# A nanobody against cytochrome c oxidase assembly factor 6

The target is cytochrome c oxidase assembly factor 6 from Mucorineae.

Target sequence: MTESKPPTREERKRCWFVRDQYFGCLDKLNINDPTVVDKNPEKATECLSLKKGYEEGCMASWVEYFNKRRVLDLRQKQYLELSQQQAAK

Starting nanobody, numbered sequentially along the chain: QVQLQESGGGLVQAGGSLRLSCAASGSDVDDLIVGWYRQAPGKQRELVAVIEDERTKYADSVKGRFTISRDNAKNTVYLQMDSLRPEDTAVYYCNAVEFGGTVEEYWGQGTQVTVSS

In silico complex, binder last:
Amino acid sequence: MTESKPPTREERKRCWFVRDQYFGCLDKLNINDPTVVDKNPEKATECLSLKKGYEEGCMASWVEYFNKRRVLDLRQKQYLELSQQQAAK
Amino acid sequence: QVQLQESGGGLVQAGGSLRLSCAASGSDVDDLIVGWYRQAPGKQRELVAVIEDERTKYADSVKGRFTISRDNAKNTVYLQMDSLRPEDTAVYYCNAVEFGGTVEEYWGQGTQVTVSS
Repeated sequence: MTESKPPTREERKRCWFVRDQYFGCLDKLNINDPTVVDKNPEKATECLSLKKGYEEGCMASWVEYFNKRRVLDLRQKQYLELSQQQAAK
Repeated sequence: QVQLQESGGGLVQAGGSLRLSCAASGSDVDDLIVGWYRQAPGKQRELVAVIEDERTKYADSVKGRFTISRDNAKNTVYLQMDSLRPEDTAVYYCNAVEFGGTVEEYWGQGTQVTVSS
């Protein structure tokens, strides 16, 4: 691990931007879990350049966090929607 | 070390409004991803709103009724909650994420919002 200065505001904002571009692409394909693309890149061919930009524009620990957060948040949304659907019956 | 202090919760009638505040210390809120989560009894915690840089995102259930905003001079993030419904009843938590060599996540203690019918 290279000793370096703390990440800059610009580096964080760039990472957040490229993450949104990649996750936005996954949203269009209804792919919730980014590991699906890691295992099966052919399922998200149109997102692969954005995936590369995301993984290059963010530190590895930030990618790990955002991938986990995406899965957690979407799973929670699905659970709440199911609960709401059951209550409306 | 980032510290978060929530305030503004309470009891309100359906159709009413509340504004939650999350005052941060130890880092500039402009450098953080700040969000509001809520957890109702017996349910999982859900994301309500997030502000990151100049962008805001909302859960579908609150879109059009809730507004997240940031005041950098006060180092505070707000959640304006309008047209409140009984199903908005929950403990609301402020969350902040700091991106350095590692990702550090901070939570407030939570503030109760109760919406009566």

All structures and effects on binding here are computed estimates, presumably reasonable but not measured.

## Round 1: D28→G, D53→S, F99→Y, G101→R

In the nanobody, D28 (CDR1) grazes target R9, and D53 (CDR2) forms a salt bridge with target K13 and touches W16. In CDR3, F99 nestles among target R12, W16, W62, Y65 and F66, while the G101 backbone hydrogen-bonds to target S61.

Together, the changes are predicted to weaken binding greatly. No reliable bound structure emerges, and no single change can be blamed.

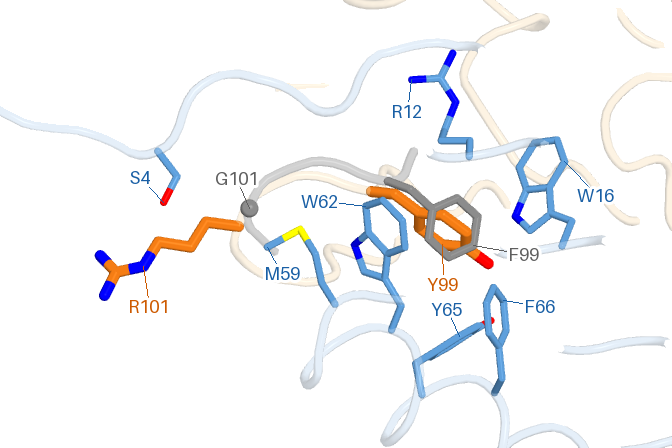
F99→Y and G101→R, with old side chains gray, new ones orange, and target residues including R12, W16, M59 and W62 blue. These views use one predicted model apiece and draw its polar contacts as dashes; the discussion ignores those that don't recur across predictions.

## Round 2: R55→M

R55 in CDR2 forms a salt bridge with target D20. Methionine leaves predicted binding about the same, and the parent sequence stays. The neutral side chain only brushes D20, suggesting that this charge pair adds little.

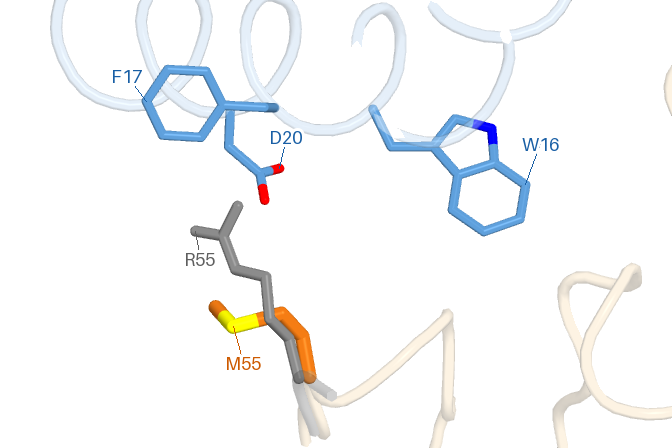
R55→M beside target W16, F17 and D20.

## Round 3: F99→W

F99 sits in the target's aromatic cluster, its backbone hydrogen-bonded to target R12. Tryptophan is predicted to weaken binding and is dropped.

The larger ring reaches target P7 but loses Y65, F66 and the hydrogen bond, although nanobody V97 gains contact with target W62. The indole probably cannot settle where the phenyl ring does.

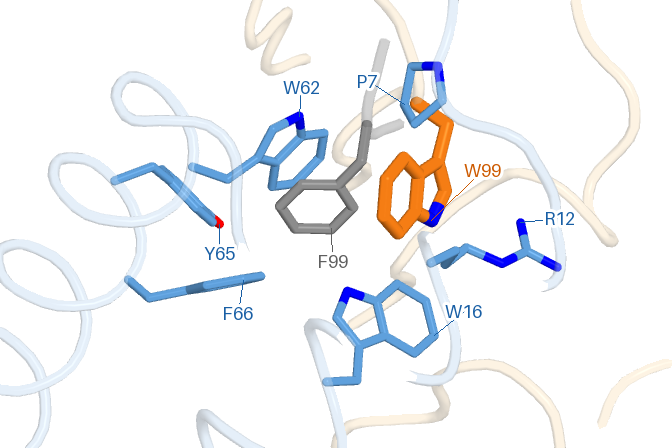
F99→W among target P7, R12, W16, W62, Y65 and F66.

## Round 4: G100→L

G100 in CDR3 hydrogen-bonds through its backbone to target W62. With leucine, predicted binding is essentially unchanged, so glycine remains. The bond persists and the side chain finds no partner, so it appears merely tolerated.

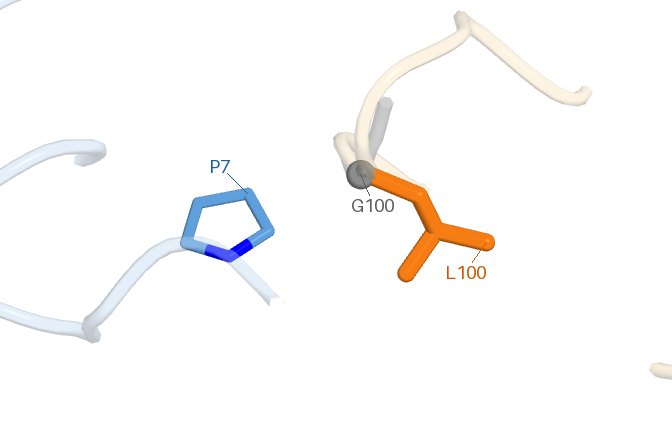
G100→L near target P7.

## Round 5: F99→N

This change replaces the ring lying against target W16, W62, Y65 and F66 with a small polar amide. It is predicted to weaken binding, and F99 stays. The nanobody can no longer be placed with confidence, plausibly because asparagine cannot cover this nonpolar surface.

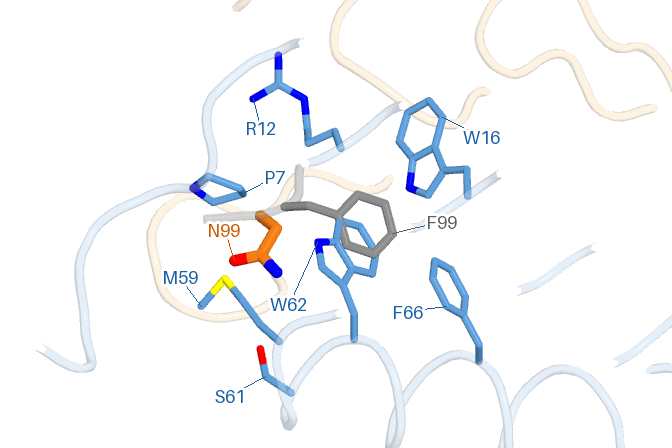
F99→N with target residues including R12, W16, W62 and F66.

## Round 6: G101→Y

G101 in CDR3 offers only its backbone hydrogen bond to target S61. Tyrosine is predicted to strengthen binding and enters the parent sequence.

Y101 keeps that bond, rests against target K5, P6 and M59, and hydrogen-bonds to the target backbone at S4 and K5. The gain probably comes from a ring covering surface that glycine leaves bare.

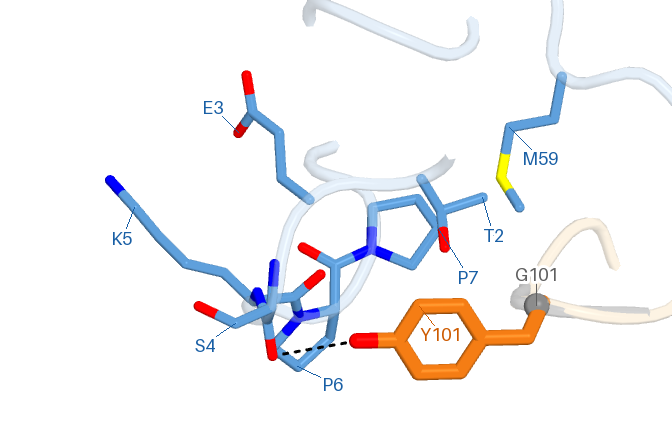
G101→Y beside target S4, K5, P6 and M59.

## Round 7: G100→V

G100, now next to the tyrosine, still bonds to target W62. Valine here is predicted to weaken binding and is not kept.

The backbone bond survives, but Y101 loses its hydrogen bond to target S4, and nanobody K57 loses its salt bridge to target D20 and its proximity to R19. Valine branches close to the backbone and may strain the loop.

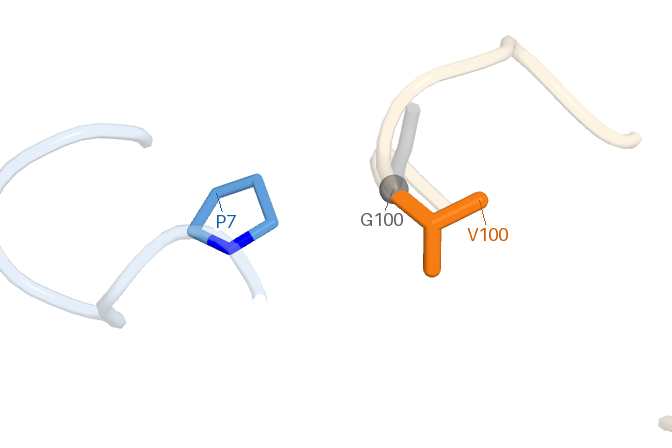
G100→V near target P7.

## Round 8: G100→I

The same glycine, bonded to target W62, becomes isoleucine. The prediction is weaker binding, and the parent sequence stands.

The contacts are unchanged and offer no explanation. Isoleucine shares valine's β-branch, which leucine lacks, so branching may be the difficulty, though leucine was tested before Y101 arrived.

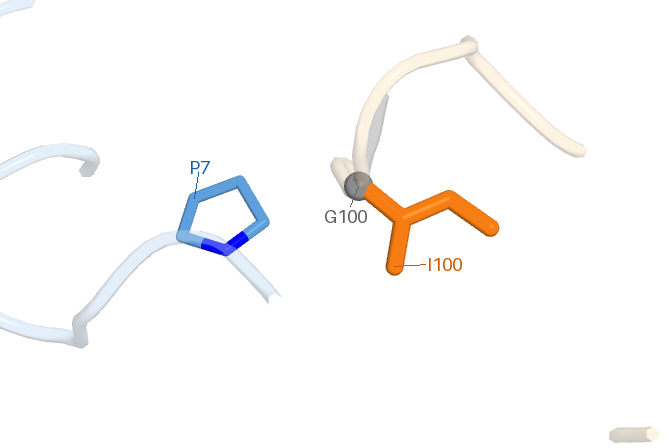
G100→I near target P7.

## Round 9: D30→W

D30 in CDR1 forms a salt bridge with target R9. Tryptophan makes no appreciable difference to predicted binding and is set aside. Its ring lies against R9, a contact that may roughly repay the lost charge pair.

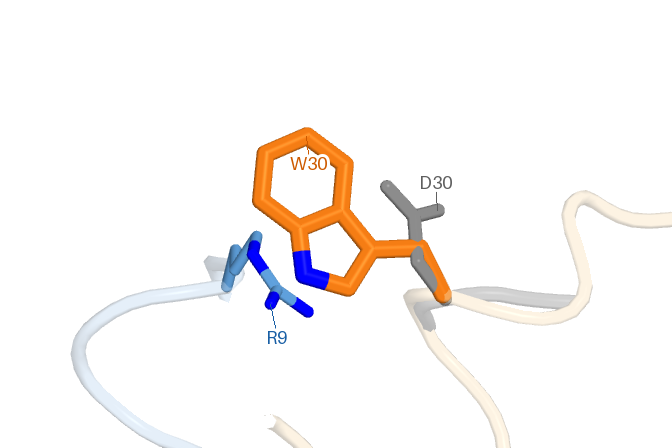
D30→W beside target R9.

## Round 10: D30→E

Here the acid paired with target R9 grows by a methylene group. The change is predicted to strengthen binding, and E30 joins Y101 in the parent sequence.

Glutamate keeps the salt bridge and also lies along R9, probably combining what aspartate and tryptophan offer separately. The gain comes despite lost salt bridges from nanobody K57 and E105 to target D20 and R69, respectively.

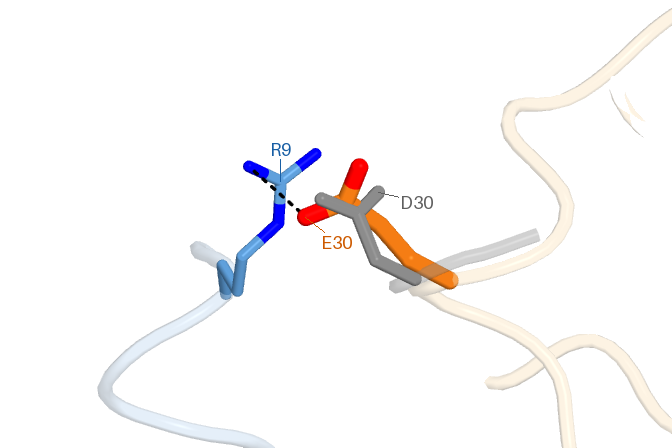
D30→E beside target R9.

## Round 11: V103→G

V103 in CDR3 presses against target W62 and Y65. Removing its side chain is predicted to weaken binding sharply, so valine stays. No dependable complex results. Lost nonpolar contact and a more flexible loop could both contribute.

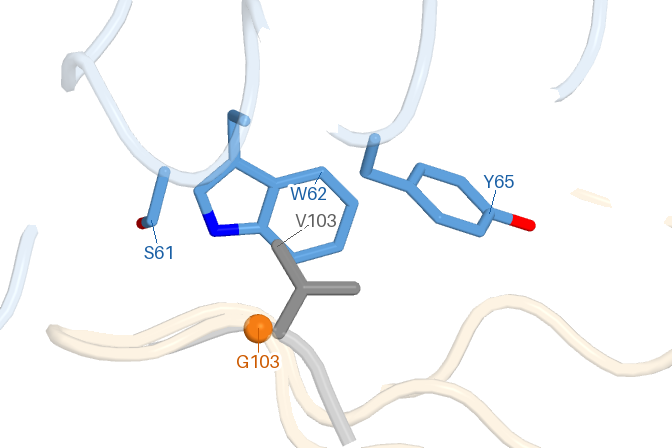
V103→G beside target S61, W62 and Y65.

## Round 12: E30→D, K57→N, Y101→A, E104→L

E30 pairs with target R9, and Y101 covers target S4, K5, P6 and M59. Neither K57 (CDR2) nor E104 (CDR3) has a lasting partner. Much weaker binding is predicted, and the set is discarded.

D30 retains only the salt bridge and A101 only the backbone bond to target S61, while N57 and L104 stay unengaged. Undoing both earlier gains is a likely cause, though the effects cannot be separated.

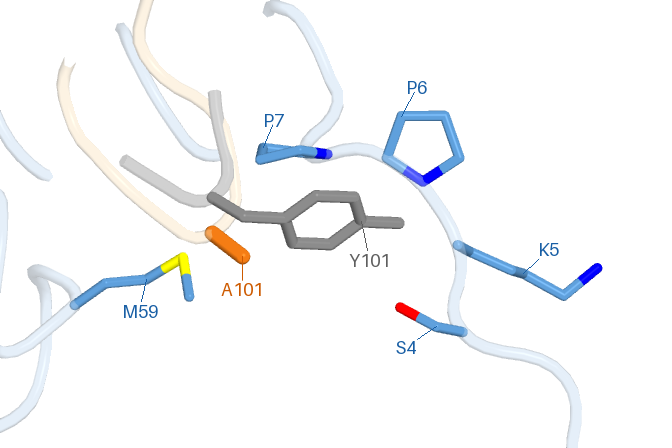
Y101→A beside target S4, K5, P6, P7 and M59.

## Round 13: L32→T, E52→K, R55→K, G100→V

L32 (CDR1) skims target W16, while E52 (CDR2) leans on that ring and pairs with target R19. R55 pairs with target D20, and G100 bonds to target W62. This combination is predicted to weaken binding severely and is rejected.

The bound arrangement is uncertain. K52 would put a positive charge near target R19, perhaps compounding the penalty already seen for V100.

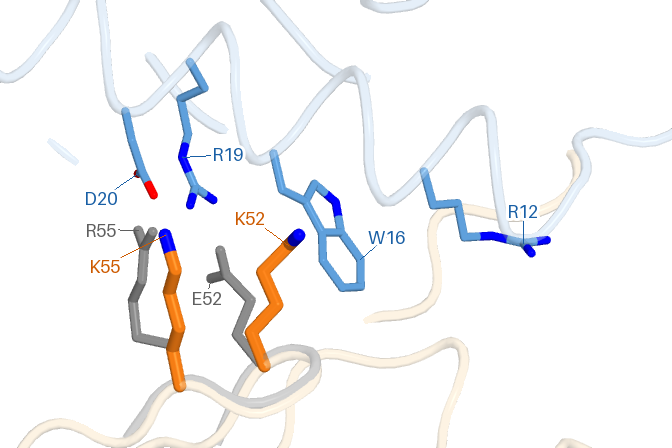
E52→K and R55→K, overlaid on the parent's pose, with target R12, W16, R19 and D20.

## Round 14: I33→L, R55→K, F99→V, G100→S

I33 (CDR1) touches target W16 and F66, sharing the aromatic cluster with F99. R55 and G100 engage target D20 and W62, respectively. Predicted binding falls steeply, leaving the parent sequence in place.

No trustworthy structure shows the new contacts. Shrinking residue 99 while reshaping residue 33 plausibly hollows out the nonpolar center of the interface.

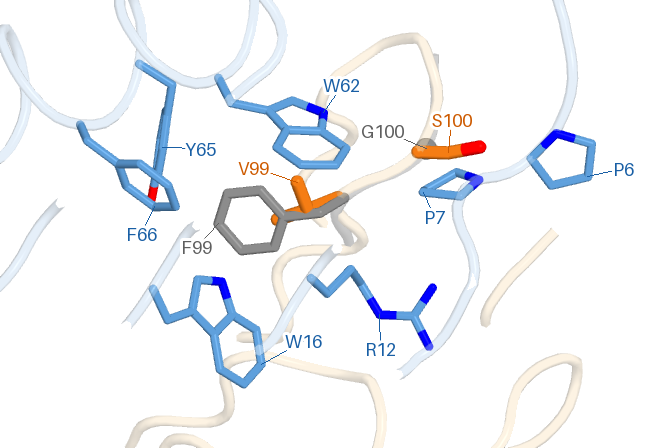
F99→V and G100→S with target residues including R12, W16, W62 and F66.

## Round 15: E30→T, D31→R, Y101→D, V103→F

In CDR1, E30 pairs with target R9, and D31 with target R9 and R12. Y101 covers the target's M59 and N-terminal stretch, and V103 meets target W62 and Y65. The changes are predicted to weaken binding greatly, and none is kept.

Without a credible complex, the reasons are conjecture: R31 would face like charges, D101 lacks a ring, and F103 may be too bulky.

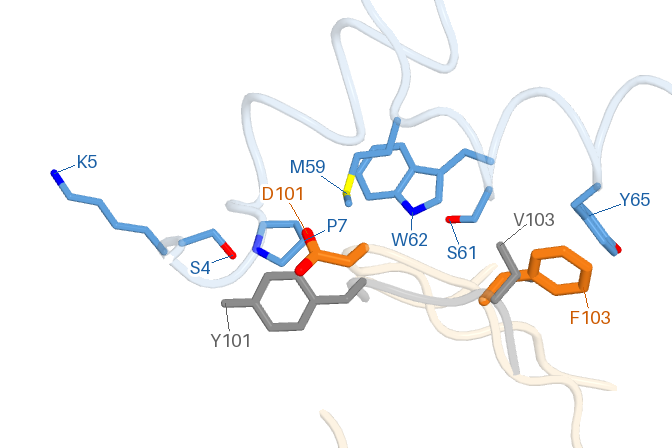
Y101→D and V103→F, overlaid on the parent's pose, with target residues including K5, M59, W62 and Y65.

## Round 16: R55→K, G100→L, Y101→F, T102→E

R55 pairs with target D20 but lies near the like-charged R19. In CDR3, G100 bonds to target W62, Y101 covers target S4 to P6 and M59, and T102 grazes target S61. The set is predicted to strengthen binding and becomes the parent sequence.

K55 holds target D20 without crowding R19, which may ease repulsion, although removing the charge in round 2 brings no gain. L100 and F101 keep their backbone bonds, and E102 remains marginal. F101 retains target M59 but releases the N-terminal stretch, suggesting that the ring matters more than the hydroxyl. No single change can take the credit.

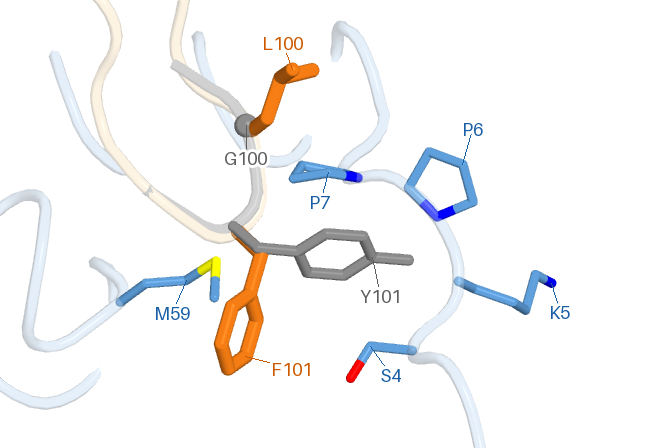
Y101→F and G100→L beside target S4, K5, P6, P7 and M59.

## Round 17: F99→W

Within the altered CDR3, F99 still contacts target R12, W16, W62, Y65 and F66. Tryptophan is predicted to weaken binding greatly in this setting and is not adopted.

W99 reaches target C15 but again loses Y65 and the backbone bond to R12. New contacts from nanobody E46 and L47 to target Q76, and from E52 to target W16, do not compensate. The repeated losses point to a site shaped for phenylalanine.

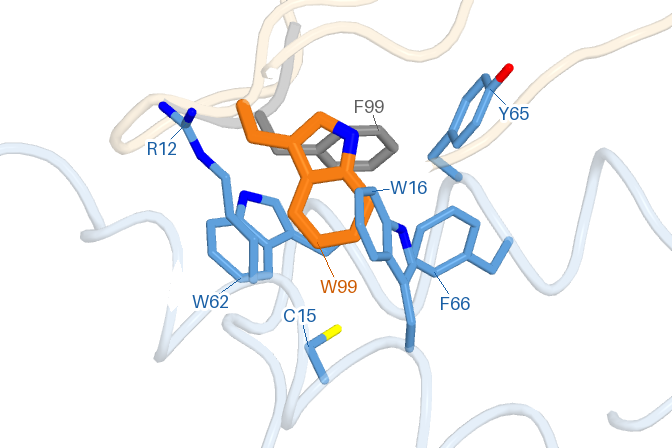
F99→W among target R12, C15, W16, W62, Y65 and F66.

## What the target wants from a binder

The best design comes from round 16 and is predicted to bind far more strongly than the start. It carries D30→E, R55→K, G100→L, G101→F and T102→E.

Final sequence: QVQLQESGGGLVQAGGSLRLSCAASGSDVEDLIVGWYRQAPGKQRELVAVIEDEKTKYADSVKGRFTISRDNAKNTVYLQMDSLRPEDTAVYYCNAVEFLFEVEEYWGQGTQVTVSS

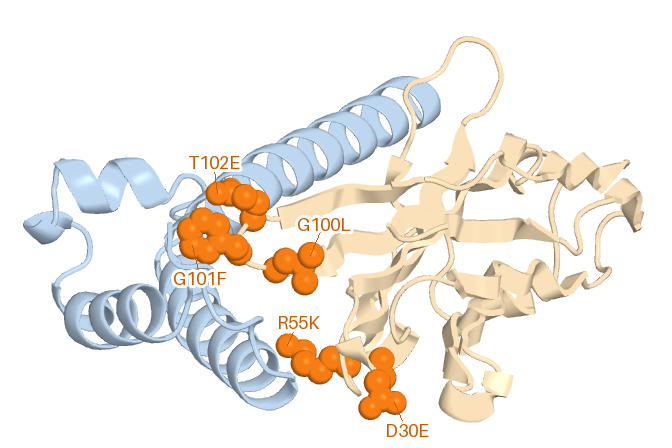
The final complex, with the target pale blue, the nanobody pale orange and side chains that differ from the start as orange spheres.

The predictions favor a closely fitted nonpolar center over target W16, W62, Y65 and F66. Phenylalanine at nanobody position 99 and valine at 103 carry it, with I33 and V97 alongside. An aromatic ring at 101 extends it to target M59, while the backbone at 100 and 101 bonds to target W62 and S61.

Around this center, the favored design sets acids against the target's bases: D28, E30 and D31 at target R9, D31 also at R12, D53 at K13, and E52 at R19. Glutamate is preferred to aspartate at 30, whereas position 55 is permissive.

The predictions argue against enlarging or shrinking F99, removing the V103 side chain, or placing valine or isoleucine at 100, where glycine and leucine both fit. Reversing the charge at 31 or 52 also looks unfavorable, though that evidence comes only from combined changes.